# Nanobody substitutions against a response regulator receiver domain

The starting design was a 118-residue nanobody modelled against a helix and neighbouring loops of a response regulator receiver domain-containing protein from Rhodobacterales. All structures and binding effects described here were computed, and none was measured.

Target sequence: MIRLLHVEDDLDILEITLMALGISGEFEIKQCSSPEDALREVEQFGPDVLLLDLMMPGMSGDILLGKLRTIPSLATTTAIFMTARAQPHEIEALISKGAKDVIVKPFDALTLGDQVKAIFERA

Starting nanobody: QVQLVEYGGGSVQAGGYLRLSCVASGSISSIIAIGWYRQAPGKERELVASIYSNGRELYADSVKGRFTISRDNAKNTVYLQMNSLKPEDTAVYYCAALFPDYPHKLYWGQGTQVTVSS

Folding the sequences together gives this model.
């Protein structure tokens, strides 16, 4: 069971992602609708994977990741950004900020779980 | 376009049972997922139960052992059997569905009221 924290402010995307990741039954999913909720709840949940929307009101996903990395138990936790911004230099910048990979939106609900698992398991 | 309509809400005494139906205007045989959600006054909407394309079922801890989700593809209907109802189960119940059509769109029903009196 892979523990996944998903942070996303769009309620429809939250629900679509929950349904998509639920197909295989391989994820234990915690969802936060704001970066502030994520910061409050992350340590108790203890995620294996951070799935972070990049563009959120008030605090972007890259800034959120920076704050999460100050928590010792999350220093090396797999982080994946979800973004509509897919230019190669933009993706490279997000990787340099500590993400293991980027998932470009819109995503395919039937394959999202396999994609996340492949990123998490990559050496 | 898929439309979802919930049926079967009503008032029951604690310990009673209800069966909700979510009827789709099109085939549900290839759904990604259909879920039942509920929202009590002053509370956030919460997932109650889901059924997935591969037949997996998922239940909230608060309803495990009391509620059962099922589907009848021939009738384009998903059911929620609610047994051993408690006053805290009082809420508006919604169904929501995700189909494989791309781009993905989440379809919601309009909701049905369930009231459980002590």
């Amino acid at each position: 069971m892979i523990r996944l924290l998903h942070v996303e402010d769009d309620l429809d995307i939250l629900e679509i992602t929950l349904m998509a990741l639920g197909i295989s039954g391989e994820f234990e999913i915690k969802q936060c609708s704001s970066p502030e909720d994520a910061l409050r709840e992350v340590e108790q949940f203890g995620p294996d994977v951070l799935l972070l929307d990049l563009m959120m009101p008030g605090m972007s996903g890259d800034i959120l990741l920076g704050k999460l990395r100050t928590i010792p138990s999350l220093a090396t936790t797999t982080a994946i950004f979800m973004t509509a911004r897919a230019q190669p230099h933009e993706i490279e910048a997000l990787i340099s900020k500590g993400a293991k990979d980027v998932i470009v939106k819109p995503f395919d609900a039937l394959t999202l779980g396999d994609q996340v698992k492949a990123i998490f398991e990559r050496a | 376009q898929v439309q979802l309509v919930e049926y079967g809400g009503g008032s029951v005494q604690a310990g009673g049972y209800l069966r909700l139906s979510c009827v789709a205007s099109g085939s549900i045989s290839s759904i990604i997922a259909i879920g039942w959600y509920r929202q009590a006054p002053g509370k956030e909407r919460e997932l109650v139960a889901s059924i997935y394309s591969n037949g997996r079922e998922l239940y909230a801890d608060s309803v495990k052992g009391r509620f059962t989700i099922s589907r009848d593809n021939a009738k384009n209907t998903v059911y929620l059997q609610m047994n051993s109802l408690k006053p805290e189960d009082t809420a508006v119940y919604y169904c929501a569905a995700l189909f494989p059509d791309y781009p993905h769109k989440l379809y919601w029903g309009q909701g049905t009221q369930v009231t459980v009196s002590s």

Numbering is sequential along each chain rather than by an antibody scheme, and residues belong to the nanobody unless marked as the target's.

Target M19 lay at the centre of the site, surrounded by A33, Y37, Y52, L98 and L106. Y37 also hydrogen-bonded to target E15. CDR2 met the end of the helix at target G22 and I23, while CDR3 reached the loop running from target P106 to L110.

## Trial 1: A96H/Y102K

In CDR3, A96 grazed target M19, and Y102 lay against target P106 and hydrogen-bonded to its backbone. The variant ranked lower than the starting design.

H96 pressed against target M19, K102 formed a salt bridge with target D108, and R45 gained others with target D12 and E15. However, the contacts with target P106 disappeared, and Y37 lost its hydrogen bond and its contact with target M19. These losses may have outweighed the new charge pairs.

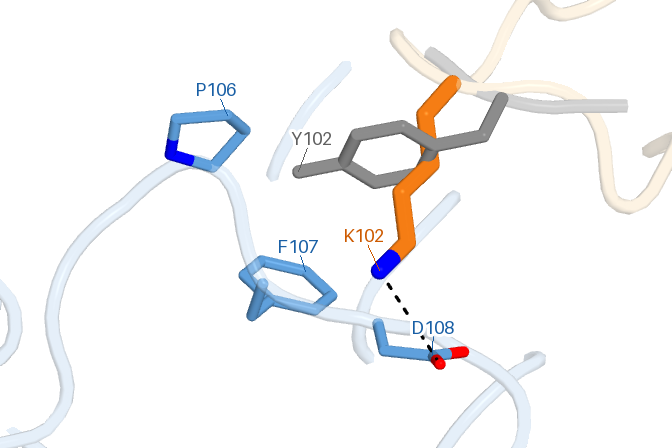
Y102K beside target P106, F107 and D108, with the old side chain gray, the new one orange and target residues blue. Only one of the repeated predictions is pictured each time, with dashes for its possible hydrogen bonds; the text counts only contacts that most of the models share.

## Trial 2: Y52R/L106F

Y52 in CDR2 covered target M19, G22 and I23, while L106 in CDR3 touched target E15, I16 and M19. The predicted effect was strongly negative. No reliable pose emerged, so contacts cannot explain the result or separate the two substitutions.

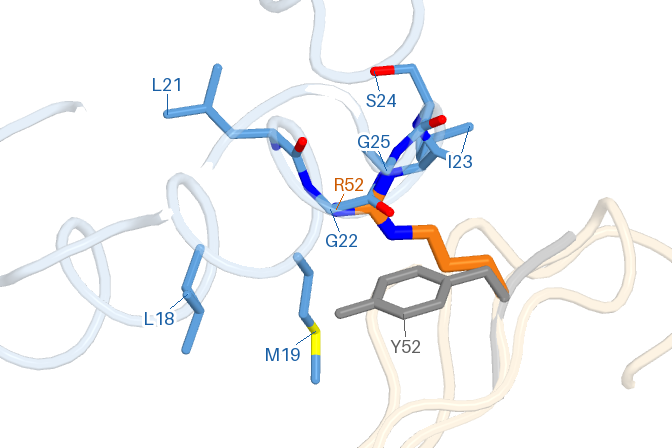
Y52R overlaid on the incumbent's pose, near target M19, G22 and I23.

## Trial 3: Y102M/H104V

Both CDR3 residues hydrogen-bonded to the target's loop backbone, Y102 at target P106 and H104 at target A109. The pair came out behind in the prediction.

M102 touched target D108, and V104 touched target I16 and A109. Neither kept the hydrogen bond of the residue it replaced, a plausible cost of these nonpolar side chains.

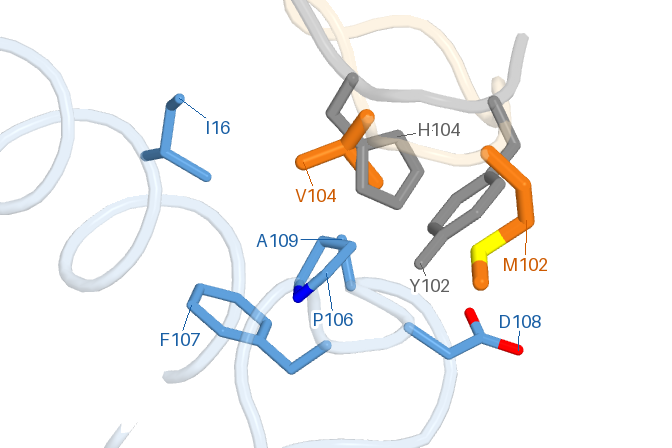
Y102M/H104V with target I16, P106, D108 and A109.

## Trial 4: R56Q

R56 in CDR2 hydrogen-bonded to the backbone of target G22 and rested on target G25. With glutamine there, the nanobody was predicted to bind much more weakly and could not be placed with confidence. Arginine can suit the exposed carbonyls at a helix end, but without a dependable pose the cause remained unclear.

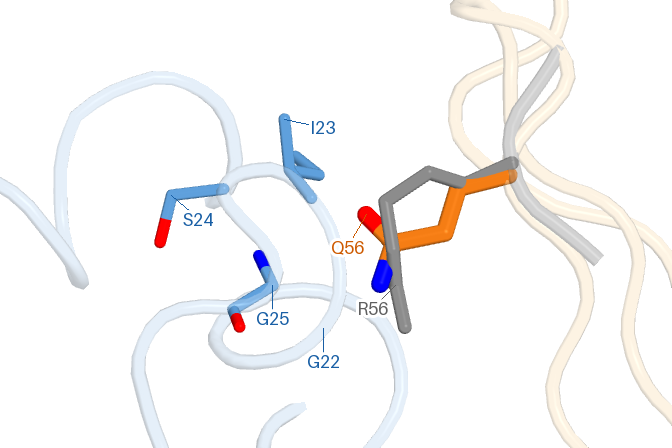
R56Q beside target G22, I23, S24 and G25.

## Trial 5: R56L/Y102N

These substitutions replaced residues that hydrogen-bonded to the backbone at target G22 and P106, respectively. The variant ranked far lower, and its placement was uncertain. Changing both edges of the interface may have unsettled it, though there were no trustworthy contacts to confirm this.

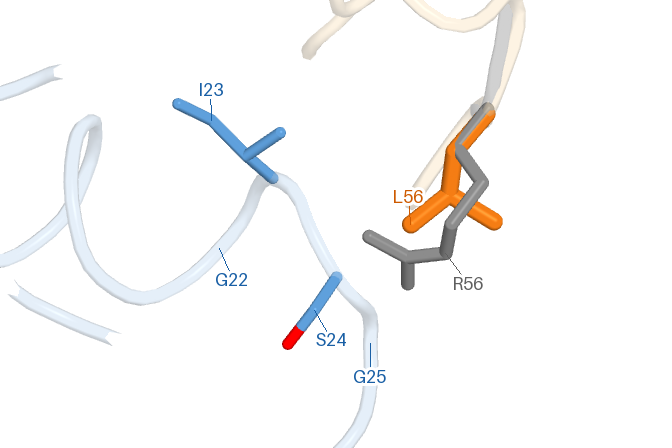
R56L overlaid on the incumbent's pose, near target G22 to G25.

## Trial 6: I32V

I32 in CDR1 sat against target I23 and L110. The modelled interface improved, and I32V was carried forward in a new incumbent.

Valine, one carbon smaller, kept both hydrophobic contacts. Elsewhere, E44 reached target L11, R45 paired with target D12, and the Y37 hydrogen bond moved to the backbone of target E15, while N54 and L98 gave up contacts. The benefit may have come from a small shift in how the whole nanobody sat.

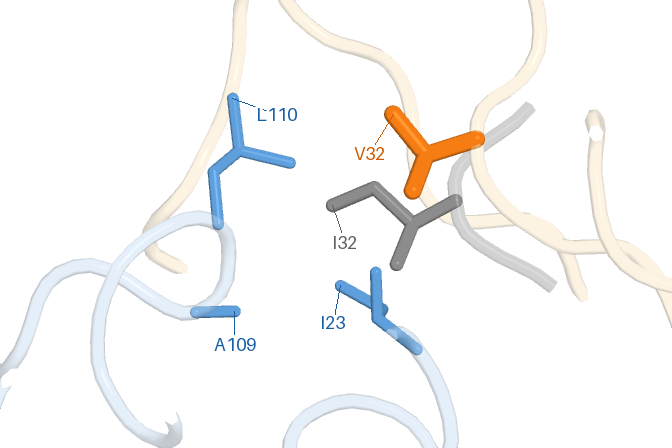
I32V with target I23, A109 and L110.

## Trial 7: P103V/H104T

In the incumbent's CDR3, P103 touched target D108 and L110 and shared a backbone hydrogen bond with target A109. H104 contacted target P106 and D108 and bonded to the backbone of target F107. The modelled interface deteriorated sharply.

V103 made no lasting contact, and T104 touched only target I16. This stretch had let go of the target's loop, apparently with too little in return.

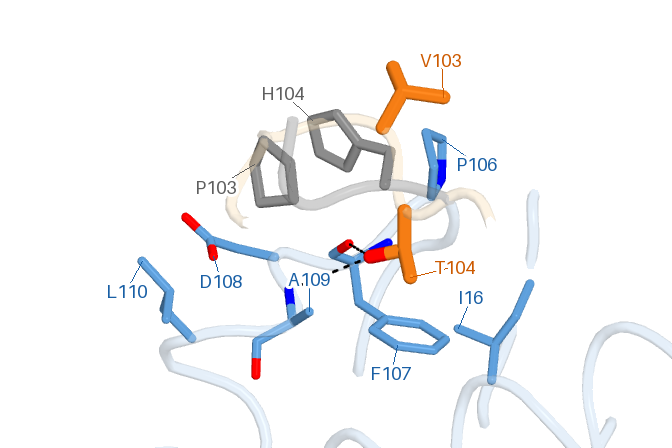
P103V/H104T with target I16 and P106 to L110.

## Trial 8: A33G/F99H

A33 in CDR1 rested on target M19, whereas F99 in CDR3 had no consistent partner on the target. This pair ranked higher, and both substitutions joined I32V in the incumbent.

G33 only brushed target M19, H99 made no stable contact, and L98 gained packing against that methionine. Removing the alanine methyl may have let it settle against L98, but neither substitution was tested alone.

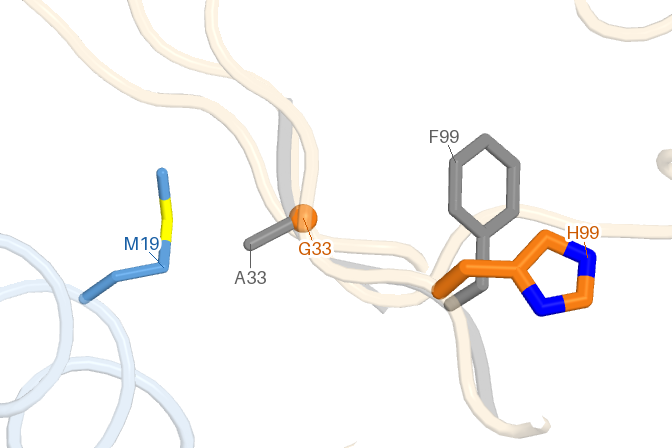
A33G/F99H shown with target M19.

## Trial 9: I34L/L106R

I34 in CDR1 had only a glancing contact with target M19, while L106 lay across target E15, I16 and M19. The variant fell far behind in the prediction and yielded no convincing pose. Despite the nearby glutamate, a charged arginine may fit poorly against isoleucine and methionine, although I34L could also have contributed.

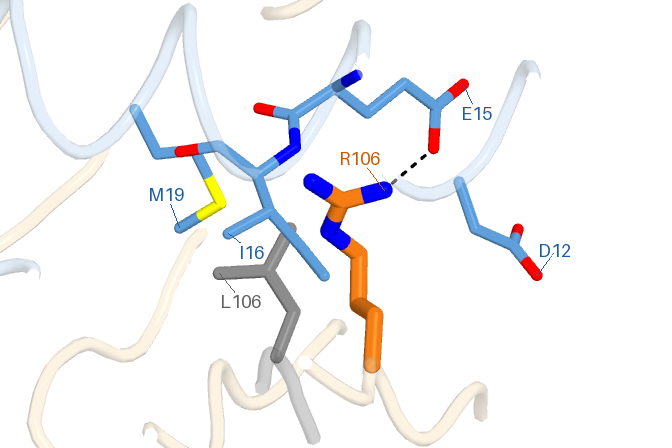
L106R near target D12, E15, I16 and M19.

## Trial 10: Y52R/R56Q

By now Y52 hydrogen-bonded to the backbone of target M19 as well as covering the helix end, and R56 lay along target S24 and G25. Predicted binding was much weaker.

R52 touched target G22 and I23 and bonded to the glycine's backbone, but no longer reached target M19. Q56 merely skimmed the surface, and Y37 lost its hydrogen bond. A looser hold on the helix is a likely explanation.

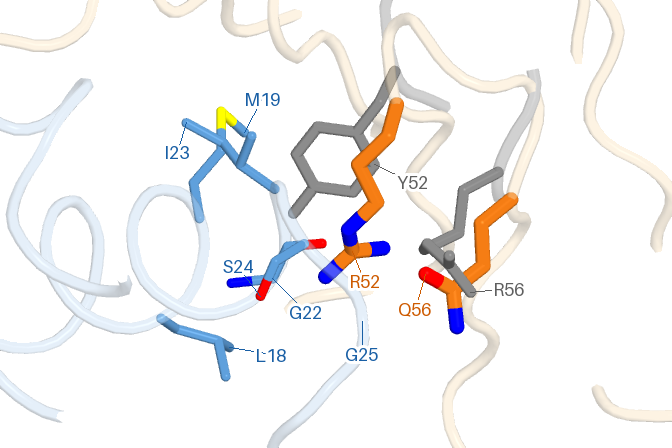
Y52R/R56Q with target M19 and G22 to G25.

## Trial 11: R56S/L58P

R56 touched target S24 and G25, while its CDR2 neighbour L58 had no regular target contact. The ranking was essentially unchanged, and the incumbent stayed.

Neither new residue engaged the target steadily. Y37 and L47 gained contact with target M19, and R45 lost a salt bridge to target E15, so gains may have balanced losses. Arginine at position 56 was thus dispensable, at least alongside P58.

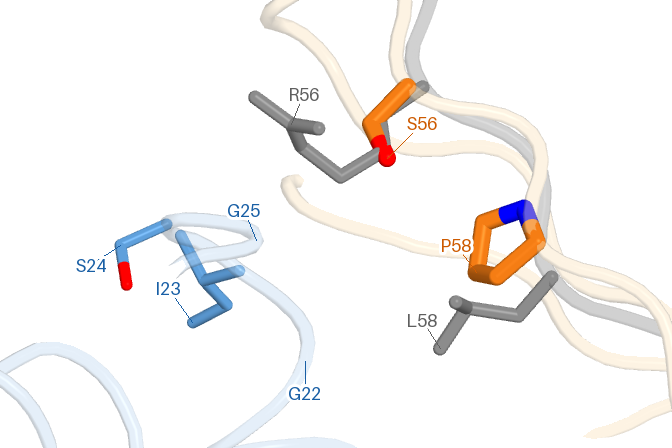
R56S/L58P shown with target G22 to G25.

## Trial 12: L98D

L98 in CDR3 nestled among target M19, A109 and L110. The substitution had a large negative predicted effect, leaving the pose unresolved. Aspartate probably removed hydrophobic packing while placing a charge among side chains unable to compensate for it.

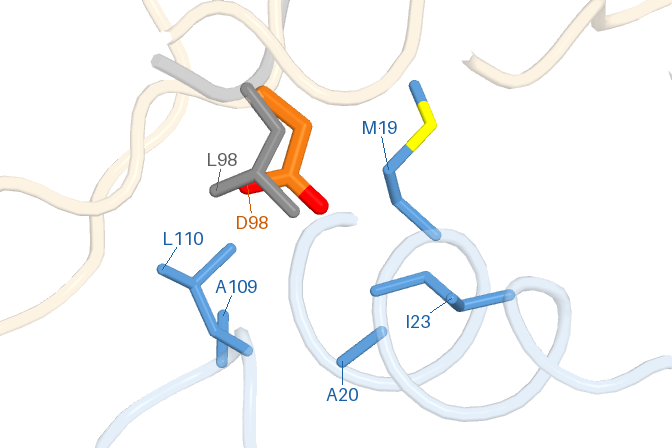
L98D overlaid on the incumbent's pose, near target M19, I23, A109 and L110.

## Trial 13: G33S

G33 lay just within reach of target M19. The serine variant ranked lower.

S33 made similarly faint contact, and Y52 lost its packing against that methionine. Even a small polar side chain here may disturb how neighbouring residues fit around it.

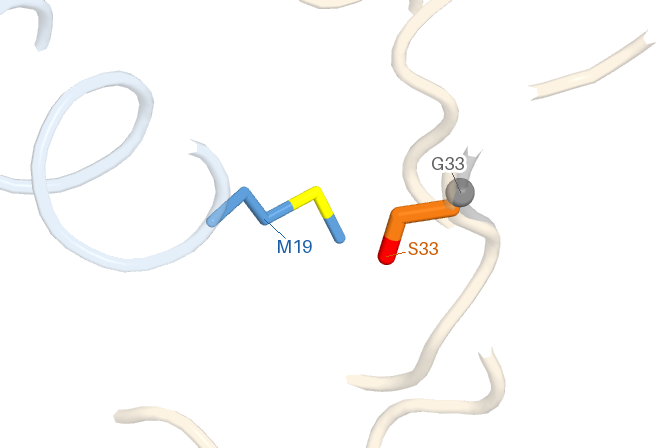
G33S beside target M19.

## Trial 14: Y52L/K105I

Y52 supplied both packing and a backbone hydrogen bond at target M19, while K105 in CDR3 scarcely reached target I16. The modelled interface deteriorated.

L52 still covered target M19, G22 and I23 but could not make the hydrogen bond, and I105 remained marginal. Y37 also lost its bond to target E15. Packing alone may be insufficient at position 52, though K105I could share responsibility.

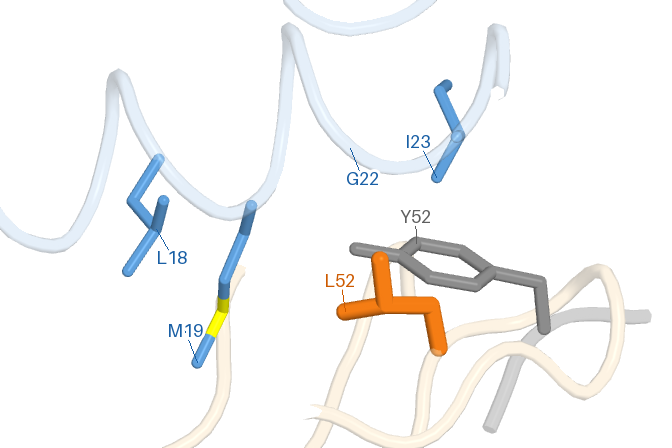
Y52L with target L18, M19, G22 and I23.

## Trial 15: P103T/H104M

P103 lay against target D108 and L110 and bonded through its backbone to target A109. H104 touched target P106 and bonded to the backbone of target F107. The variant came out far ahead in the prediction and became the incumbent.

T103 had no persistent contact, but M104 packed against target I13, K105, P106 and F107. R56 also gained a hydrogen bond to the backbone of target I23. Long, flexible methionine may fill a space that valine and threonine could not reach, although position 104 never changed alone.

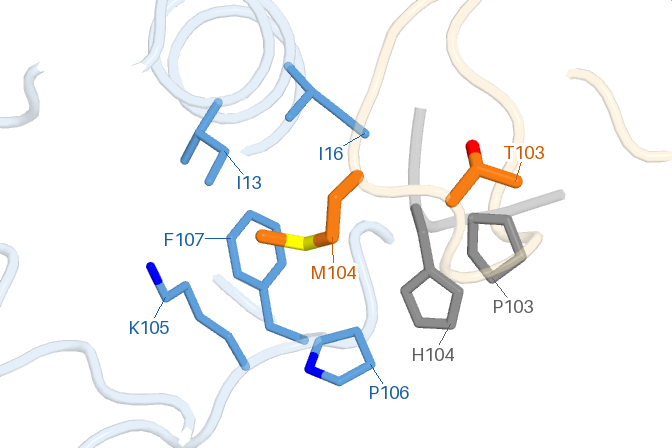
P103T/H104M near target I13, K105, P106 and F107, with the previous nanobody overlaid on the new pose.

## The resulting design and what the target wants

The best design carried I32V/A33G/F99H/P103T/H104M. It ranked far higher than the start, and its interface was predicted with confidence.

Final nanobody: QVQLVEYGGGSVQAGGYLRLSCVASGSISSIVGIGWYRQAPGKERELVASIYSNGRELYADSVKGRFTISRDNAKNTVYLQMNSLKPEDTAVYYCAALHPDYTMKLYWGQGTQVTVSS

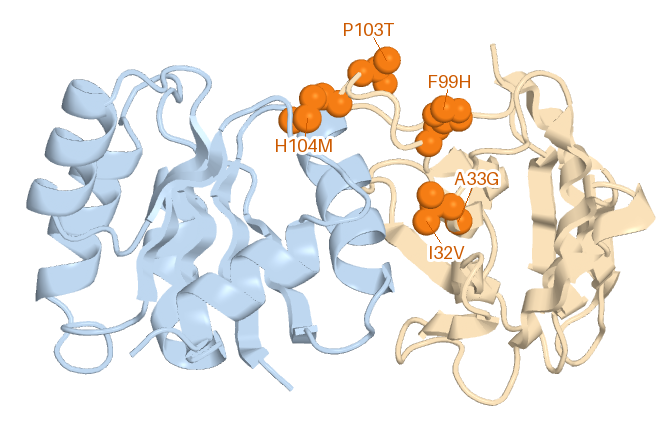
The final complex, with the target pale blue, the nanobody pale orange and side chains that differ from the start as orange spheres.

The predictions favor hydrophobic cover for target I16, M19 and I23, supplied largely by leucines at 98 and 106 and tyrosines at 37 and 52, which also hydrogen-bond to the helix backbone. In CDR1 they favor compact residues: valine at 32, and glycine over serine at 33. Towards target I13 and F107, they favor a long nonpolar side chain at 104, at least when paired with T103.

The predictions argue against aspartate at 98 and glutamine at 56, where arginine is the safer choice. More tentatively, because the evidence came from paired substitutions, they discourage replacing Y52, Y102 or L106, or putting short branched residues at 104. Overall, they favor close nonpolar packing backed by hydrogen bonds to the target's backbone, and extra salt bridges did not guarantee a higher rank.